Nanobody recognition of an anti-sigma regulatory factor

A phenylalanine stands out on a helical face of this anti-sigma regulatory factor from Actinomycetota, a single aromatic ring among aliphatic and largely acidic neighbours. The nanobody variants compared here address that face. Every structure and outcome is a computed view of the interface, and none is a laboratory measurement.

Target sequence: MVDTIDLAVPADPIYVGLIRSAAAHIAAHADLTLDAIDDLRLAVDEAFAVLIAHNPESGTVSVRFHIHADHLAVEMTGPSGGPEPDRSSFAWTVLTALVHEVTTEVLPGKLVKLTLTAKAVASA

Starting nanobody: QLQLVESGGGLVQAGGSMRLSCAASGSVISYVMGWHRQAPGKQRELVAAILSNKTIYDDSVKGRFTISRDNTKNTVYLQMNSLKVEDTAVYYCARREMGGKGYAYWGQGTQVTVSS

The predicted pose of the binder on its target:
Amino acid sequence: MVDTIDLAVPADPIYVGLIRSAAAHIAAHADLTLDAIDDLRLAVDEAFAVLIAHNPESGTVSVRFHIHADHLAVEMTGPSGGPEPDRSSFAWTVLTALVHEVTTEVLPGKLVKLTLTAKAVASA
Amino acid sequence: QLQLVESGGGLVQAGGSMRLSCAASGSVISYVMGWHRQAPGKQRELVAAILSNKTIYDDSVKGRFTISRDNTKNTVYLQMNSLKVEDTAVYYCARREMGGKGYAYWGQGTQVTVSS
Repeated sequence: MVDTIDLAVPADPIYVGLIRSAAAHIAAHADLTLDAIDDLRLAVDEAFAVLIAHNPESGTVSVRFHIHADHLAVEMTGPSGGPEPDRSSFAWTVLTALVHEVTTEVLPGKLVKLTLTAKAVASA
Repeated sequence: QLQLVESGGGLVQAGGSMRLSCAASGSVISYVMGWHRQAPGKQRELVAAILSNKTIYDDSVKGRFTISRDNTKNTVYLQMNSLKVEDTAVYYCARREMGGKGYAYWGQGTQVTVSS
């Protein structure tokens, strides 16, 4: 059984706190450890910055949480306006250290989707 | 307002060791803390970062440098071993700021000079 939660905010940094708070709340319900919740909050913040980095005139950051029995997947889509995130960047390095998996997808309209996967049980 | 003060830099012979310190006027817990360096005429680059309970290193320093922190002293360290002339740079301490902007507070920097 997979529960989903959708959230959308303007592509403006003043709204990232709402996404962080939602992620922390949902992660607690998904039985992530305190360390994993803290890591996810940092990852959401970094992902938001990546998704708005190219100064879009307007747009939305859309977030979908997929709550699974053993993990939480967070899909974040934003109006990057540019290419896929640079895998040699500091942002990418931080993301891959904070969560169990990070994937990217370029969508029509120069949108970029980042998918962050955090496991619910303590992992090595 | 957060202040970060680096210390411990100086002149060292190639193959030597040096430890940098970064004293913060505020918490370093639950933040991404990092050491960056900038050689003359080059862009500032990440050297090492510490996140929650994880560490990250640039490939050029992996196995030689160790980042750590003491949360009771609000201090971050960079232990640098087996130093090379290529490590010569100004080293900056940084705390990544939350807020979705991708910026950080920076210290003033400390010079590290490695002589052959």

Numbering runs sequentially along each chain and follows no antibody scheme. At the start, the nanobody's framework residue L46 rests on that phenylalanine, target F90. CDR2 meets target D39, T93, A97 and L98, while CDR3 reaches F90, the target's stretch from L42 to E46, and its P13 and R20. All substitutions are in the nanobody. Each candidate is made from the running best, initially the starting design, and compared with it; only improvements are carried forward.

The first candidate combines S30Y in CDR1 with K54W in CDR2. S30 only grazes target L42, whereas K54 forms a salt bridge with target D39 and a hydrogen bond to the backbone of target A97. The result is expected to be a much weaker binder, and it cannot be placed reliably. Losing the positive charge beside an aspartate is a plausible cause, though either new ring could also crowd the interface.

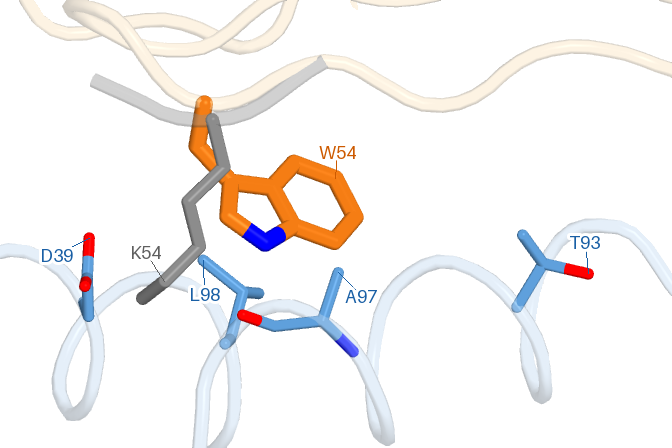
K54W laid onto the earlier pose near target D39, T93, A97 and L98, with the old side chain gray, the new one orange and target residues blue. Throughout, dashed lines are the polar contacts of just the one model drawn; only those that persist from model to model count as bonds in the text.

R96K and E97N change adjacent CDR3 residues. R96 pairs with target E46 and lies against target F90, while E97 makes marginal contact with target D45. This candidate is expected to be a weaker binder, with an uncertain pose. Lysine keeps the charge but lacks arginine's flat guanidinium group, which may suit a site between a carboxylate and a ring. The share of E97N is unknown.

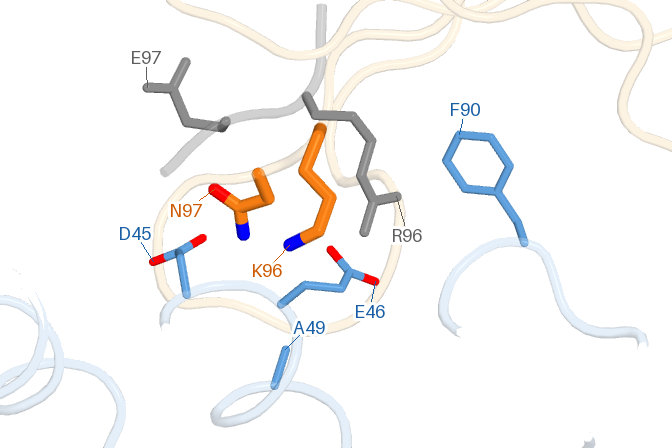
R96K and E97N with target D45, E46, A49 and F90.

L51V shortens a CDR2 side chain that touches target L98, and Y103F removes the hydroxyl from a CDR3 residue with no steady target contact. Together they give what is expected to be a stronger binder, and both are carried forward. V51 still meets target L98, while F103 and the nanobody's A49 now pack against target F90. Nanobody I56, G100 and K101 lose their contacts with target A97, D45 and P13, respectively. Better burial of the target's ring may outweigh those losses, but neither substitution is tested alone.

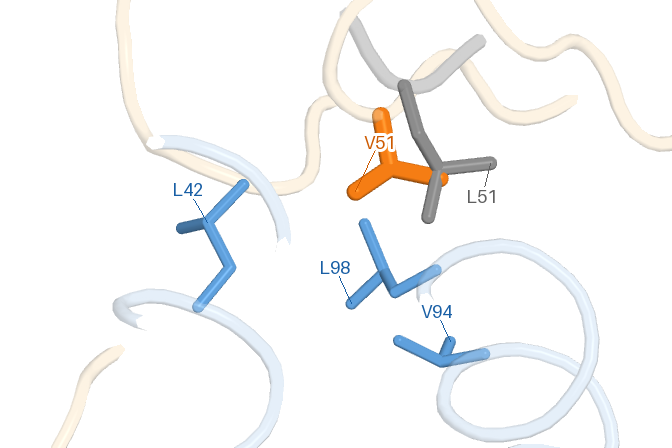
L51V with target L42, V94 and L98.

The next candidate carries V51I and R96L, altering the valine on target L98 and the arginine between target E46 and F90. It is expected to be a much weaker binder. No dependable pose emerges. Leucine cannot form the salt bridge, which seems the likelier problem, although the extra carbon at position 51 may also fit poorly.

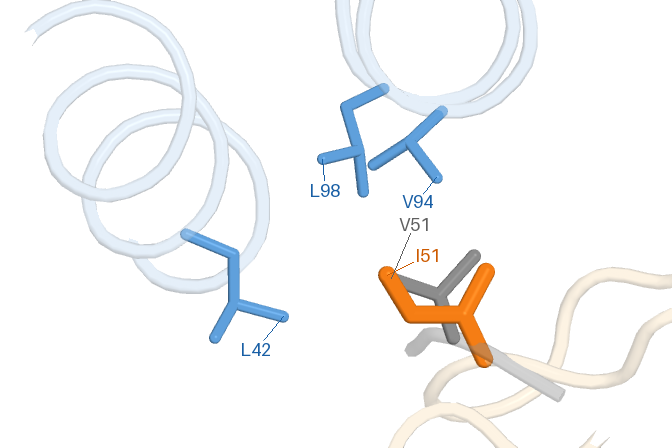
V51I with target L42, V94 and L98.

S30D, made alone, replaces the CDR1 serine that brushes target L42. This variant is expected to be a much stronger binder and becomes the running best. D30 forms a salt bridge with target R41 and packs against target L42, so the gain plausibly comes from matching a basic residue on a mostly acidic helix. Elsewhere, nanobody I56 gains target F90 and A97, and the G99 backbone bonds to target E46. Nanobody A49 leaves target F90, and M98 leaves target R20 and D45.

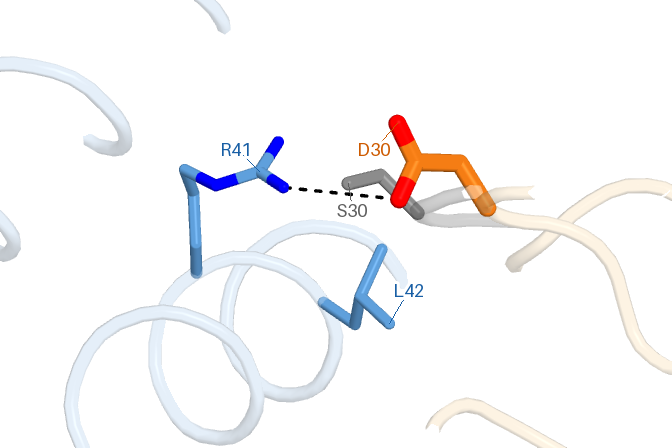
S30D with target R41 and L42.

I56Y and G99A come together. I56, in CDR2, spans target F90, T93 and A97, and G99, in CDR3, makes the backbone hydrogen bond to target E46. A much weaker binder is expected. The pose shifts, with Y56 on target S89, F90 and T93 and the A99 backbone bonded to target D45. Nanobody S52 and K54 both lose their bonds to target D39, suggesting that added bulk at one or both positions displaces CDR2.

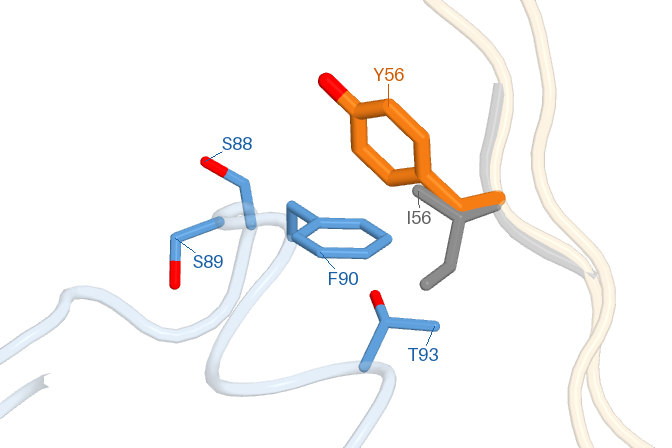
I56Y with target S88, S89, F90 and T93, the old binder laid onto the new pose.

G99F puts a ring on the glycine whose backbone bonds to target E46. The candidate is expected to be a much weaker binder. F99 finds target P13, V16, F48, A49 and I52, but nanobody D30 and M98 both come away from target L42. The new hydrophobic patch apparently fails to repay the disturbance of a loop that glycine allows to sit close.

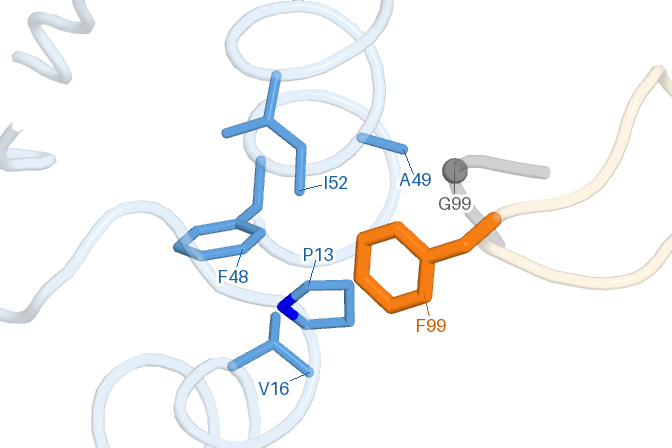
G99F with target P13, V16, F48, A49 and I52, the old binder laid onto the new pose.

I56L exchanges the isoleucine on target F90, T93 and A97 for its isomer. This, too, is expected to be a much weaker binder. L56 retains only target T93, and in CDR3, G99 loses its bond to target E46 as M98 gains target D45. Since size and hydrophobicity hardly change, the position of the branch probably decides the fit.

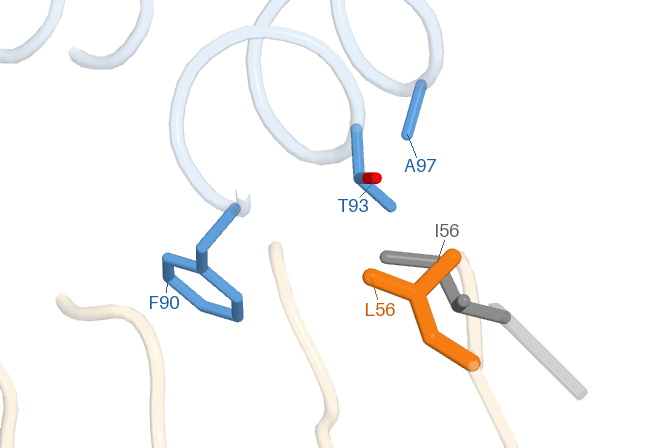
I56L with target F90, T93 and A97.

Another candidate pairs I56E with M98I, changing the same isoleucine and the CDR3 methionine that lies on target L42. It is expected to be a much weaker binder and has no settled pose. A carboxylate would be costly to bury against target F90 and A97, which makes I56E a reasonable suspect, but this pair cannot reveal the effect of M98I itself.

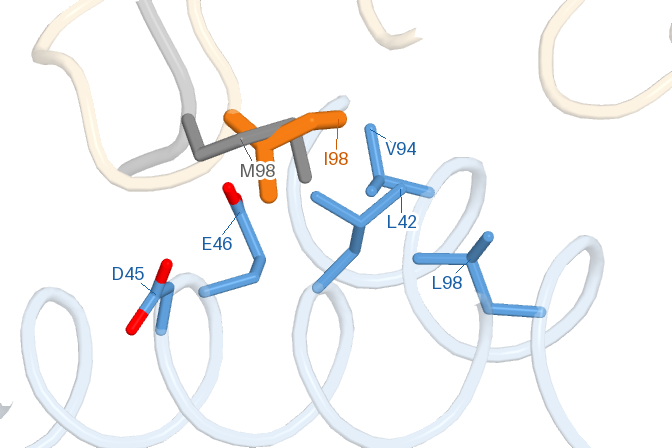
M98I with target L42, D45, E46, V94 and L98.

With M98N alone, an amide replaces the methionine on target L42. The expectation is a much weaker binder. N98 lies against target D45 instead. Although nanobody V51 picks up target L42, D30 loses it, and G99 loses its bond to target E46. A short polar side chain seems a poor cover for the target's leucine.

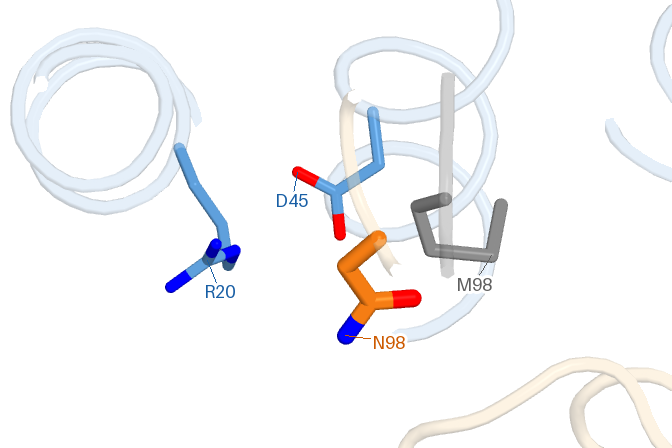
M98N with target R20 and D45, the old binder laid onto the new pose.

V32Y and I56R both alter residues touching target F90, the CDR1 valine and the isoleucine that also meets target T93 and A97. Their combination is expected to be a much weaker binder. Its placement is too uncertain for contacts to explain the result, though two larger, more polar side chains may overfill the space around the ring.

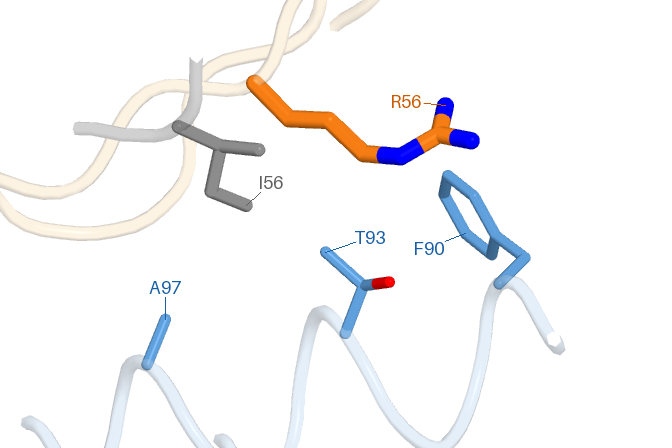
I56R with target F90, T93 and A97.

S52G and M98P replace the CDR2 serine that hydrogen-bonds to target D39 and the methionine on target L42. This variant is expected to be a much weaker binder. In a shifted pose, G52 only skims target D39 and L42, and P98 lies on target D45. Nanobody N53 gains a hydrogen bond to target D35, but I56 loses target F90 and A97, and D30 loses target L42. Proline's constrained backbone may reshape CDR3.

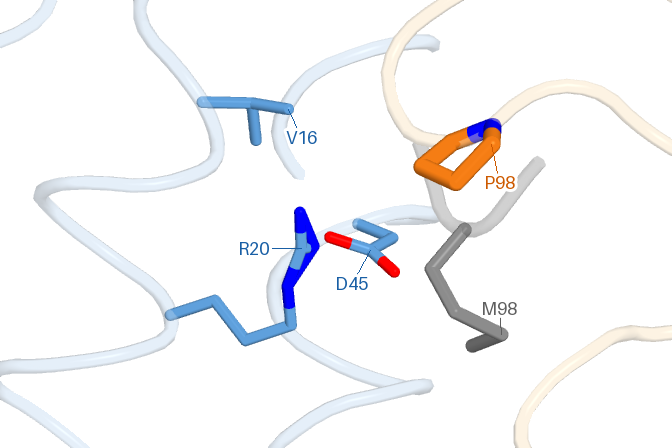
M98P with target V16, R20 and D45, the old binder laid onto the new pose.

V51Y and S52K change neighbours in CDR2, one touching target L98 and the other bonded to target D39. Here a much weaker binder is expected, and no trustworthy pose is found. Lysine could in principle pair with the aspartate, so the difficulty is more likely a lack of room for one or both side chains.

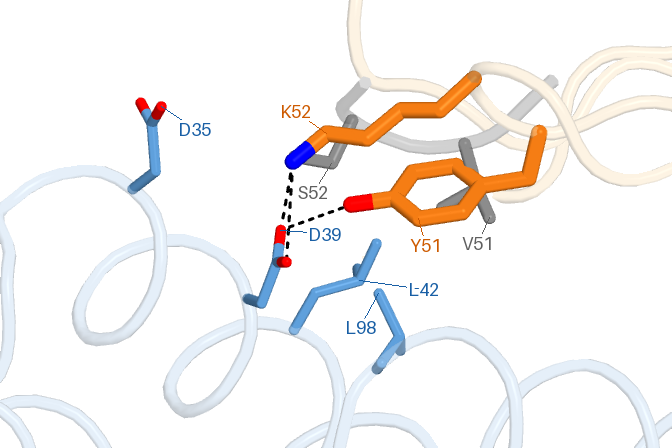
V51Y and S52K with target D35, D39, L42 and L98.

S52G is next combined with M98I, again replacing the serine on target D39 and the methionine on target L42. The candidate is expected to be a stronger binder, and both substitutions enter the running best. I98 packs against target L42, D45 and E46. G52 makes little contact, but its neighbour N53 now hydrogen-bonds to the backbone of target D35 and, through its own backbone, to target D39. Glycine may let CDR2 settle while isoleucine preserves the hydrophobic cover. Comparison with the S52G and M98P candidate favors isoleucine over proline, but the gain over the previous running best belongs to the pair.

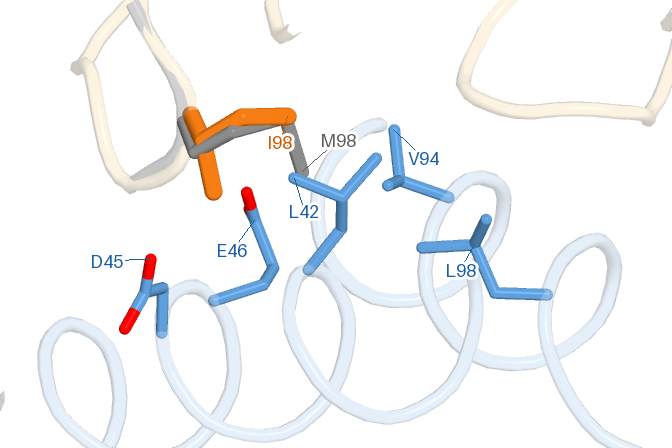
M98I with target L42, D45, E46, V94 and L98.

I98H and G99H replace the isoleucine on target L42, D45 and E46 and the glycine bonded to target E46. The outcome is expected to be a much weaker binder. H98 scarcely reaches target L42 and D45, and H99 touches target P13. Nanobody D30 and I56 lose packing as well, which suggests that a poor fit in CDR3 unsettles the other loops.

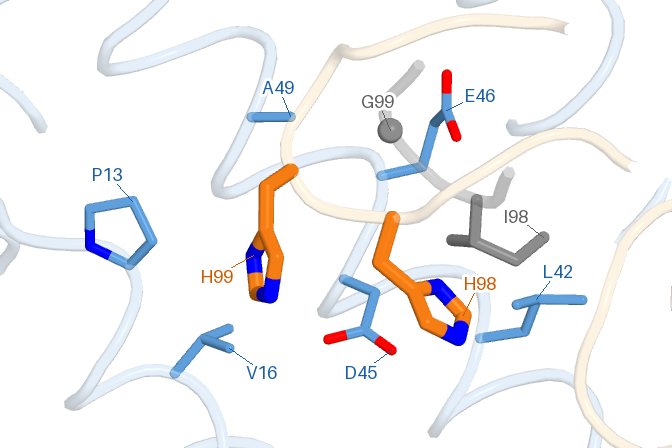
I98H and G99H with target P13, V16, L42, D45, E46 and A49.

R96K with G99H alters two partners of target E46, the arginine that also touches target F90 and the backbone-bonded glycine. It is expected to be a much weaker binder. K96 keeps both the salt bridge and the ring contact, whereas H99 trades the backbone bond for target P13, and nanobody D30, N53 and I56 each lose packing. This points toward position 99, without clearing the lysine.

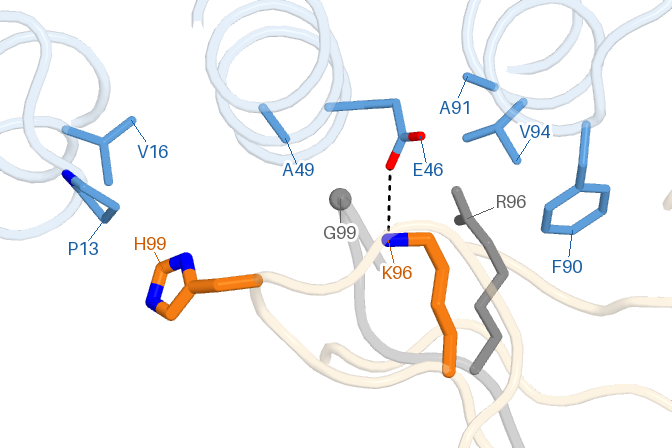
R96K and G99H with target P13, V16, E46, A49, F90, A91 and V94.

G99Y changes only the glycine bonded to target E46. Once more, a much weaker binder is expected. Y99 lies against target P13, F48, A49 and I52, while nanobody I98 gains target A49 and loses target L42. As with phenylalanine, reaching the neighbouring patch seems to draw CDR3 out of position.

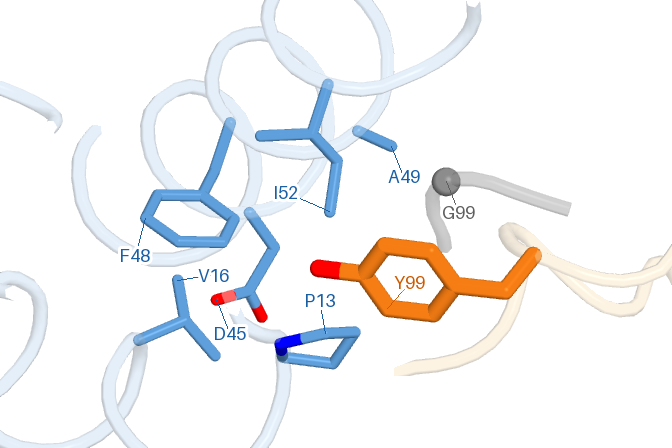
G99Y with target P13, V16, D45, F48, A49 and I52, the old binder laid onto the new pose.

K54F replaces the lysine that pairs with target D39 and rests on target A97. This candidate is expected to be a much weaker binder. F54 touches target D39, A97 and L98, but the salt bridge is gone. Covering a carboxylate with a nonpolar ring probably costs more than the added packing returns.

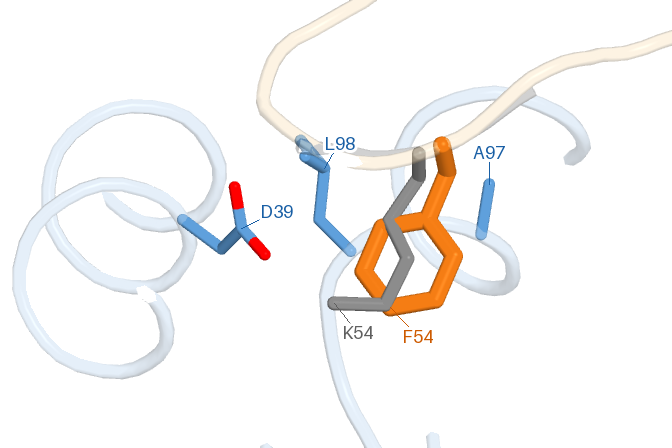
K54F with target D39, A97 and L98.

The best design overall carries S30D, L51V, S52G, M98I and Y103F. It is expected to be a much stronger binder than the start, and its interface is predicted with confidence.

Final nanobody: QLQLVESGGGLVQAGGSMRLSCAASGSVIDYVMGWHRQAPGKQRELVAAIVGNKTIYDDSVKGRFTISRDNTKNTVYLQMNSLKVEDTAVYYCARREIGGKGFAYWGQGTQVTVSS

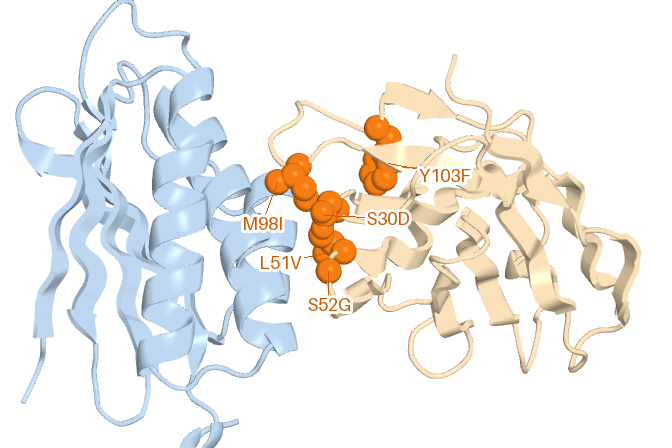
The whole final complex, with the target pale blue, the nanobody pale orange and side chains that differ from the start as orange spheres.

The predictions favor a binder that surrounds target F90 with closely fitted side chains, here V32, L46, I56, F103 and R96. Shape matters at position 56, where even leucine is a poor replacement for isoleucine. Compact hydrophobic residues suit the target's leucines, with V51 on target L98 and I98 on target L42.

Around this core, the predictions favor complementary charges: K54 against target D39, R96 against target E46, and aspartate at position 30. That aspartate pairs with target R41 when introduced, although only its packing against target L42 is evident in the final interface. Glycine is favored at position 99, where the backbone bonds to target E46, and a small residue at 52 accompanies the hydrogen bonds from N53 to target D35 and D39. The changes to avoid are rings at 99 or 54, polar residues or proline at 98 and, judging from paired substitutions, added bulk at 32, 51, 52 or 56 and charge at 56. On this target, extra contacts are not predicted to help when they displace a salt bridge or the packing around target L42.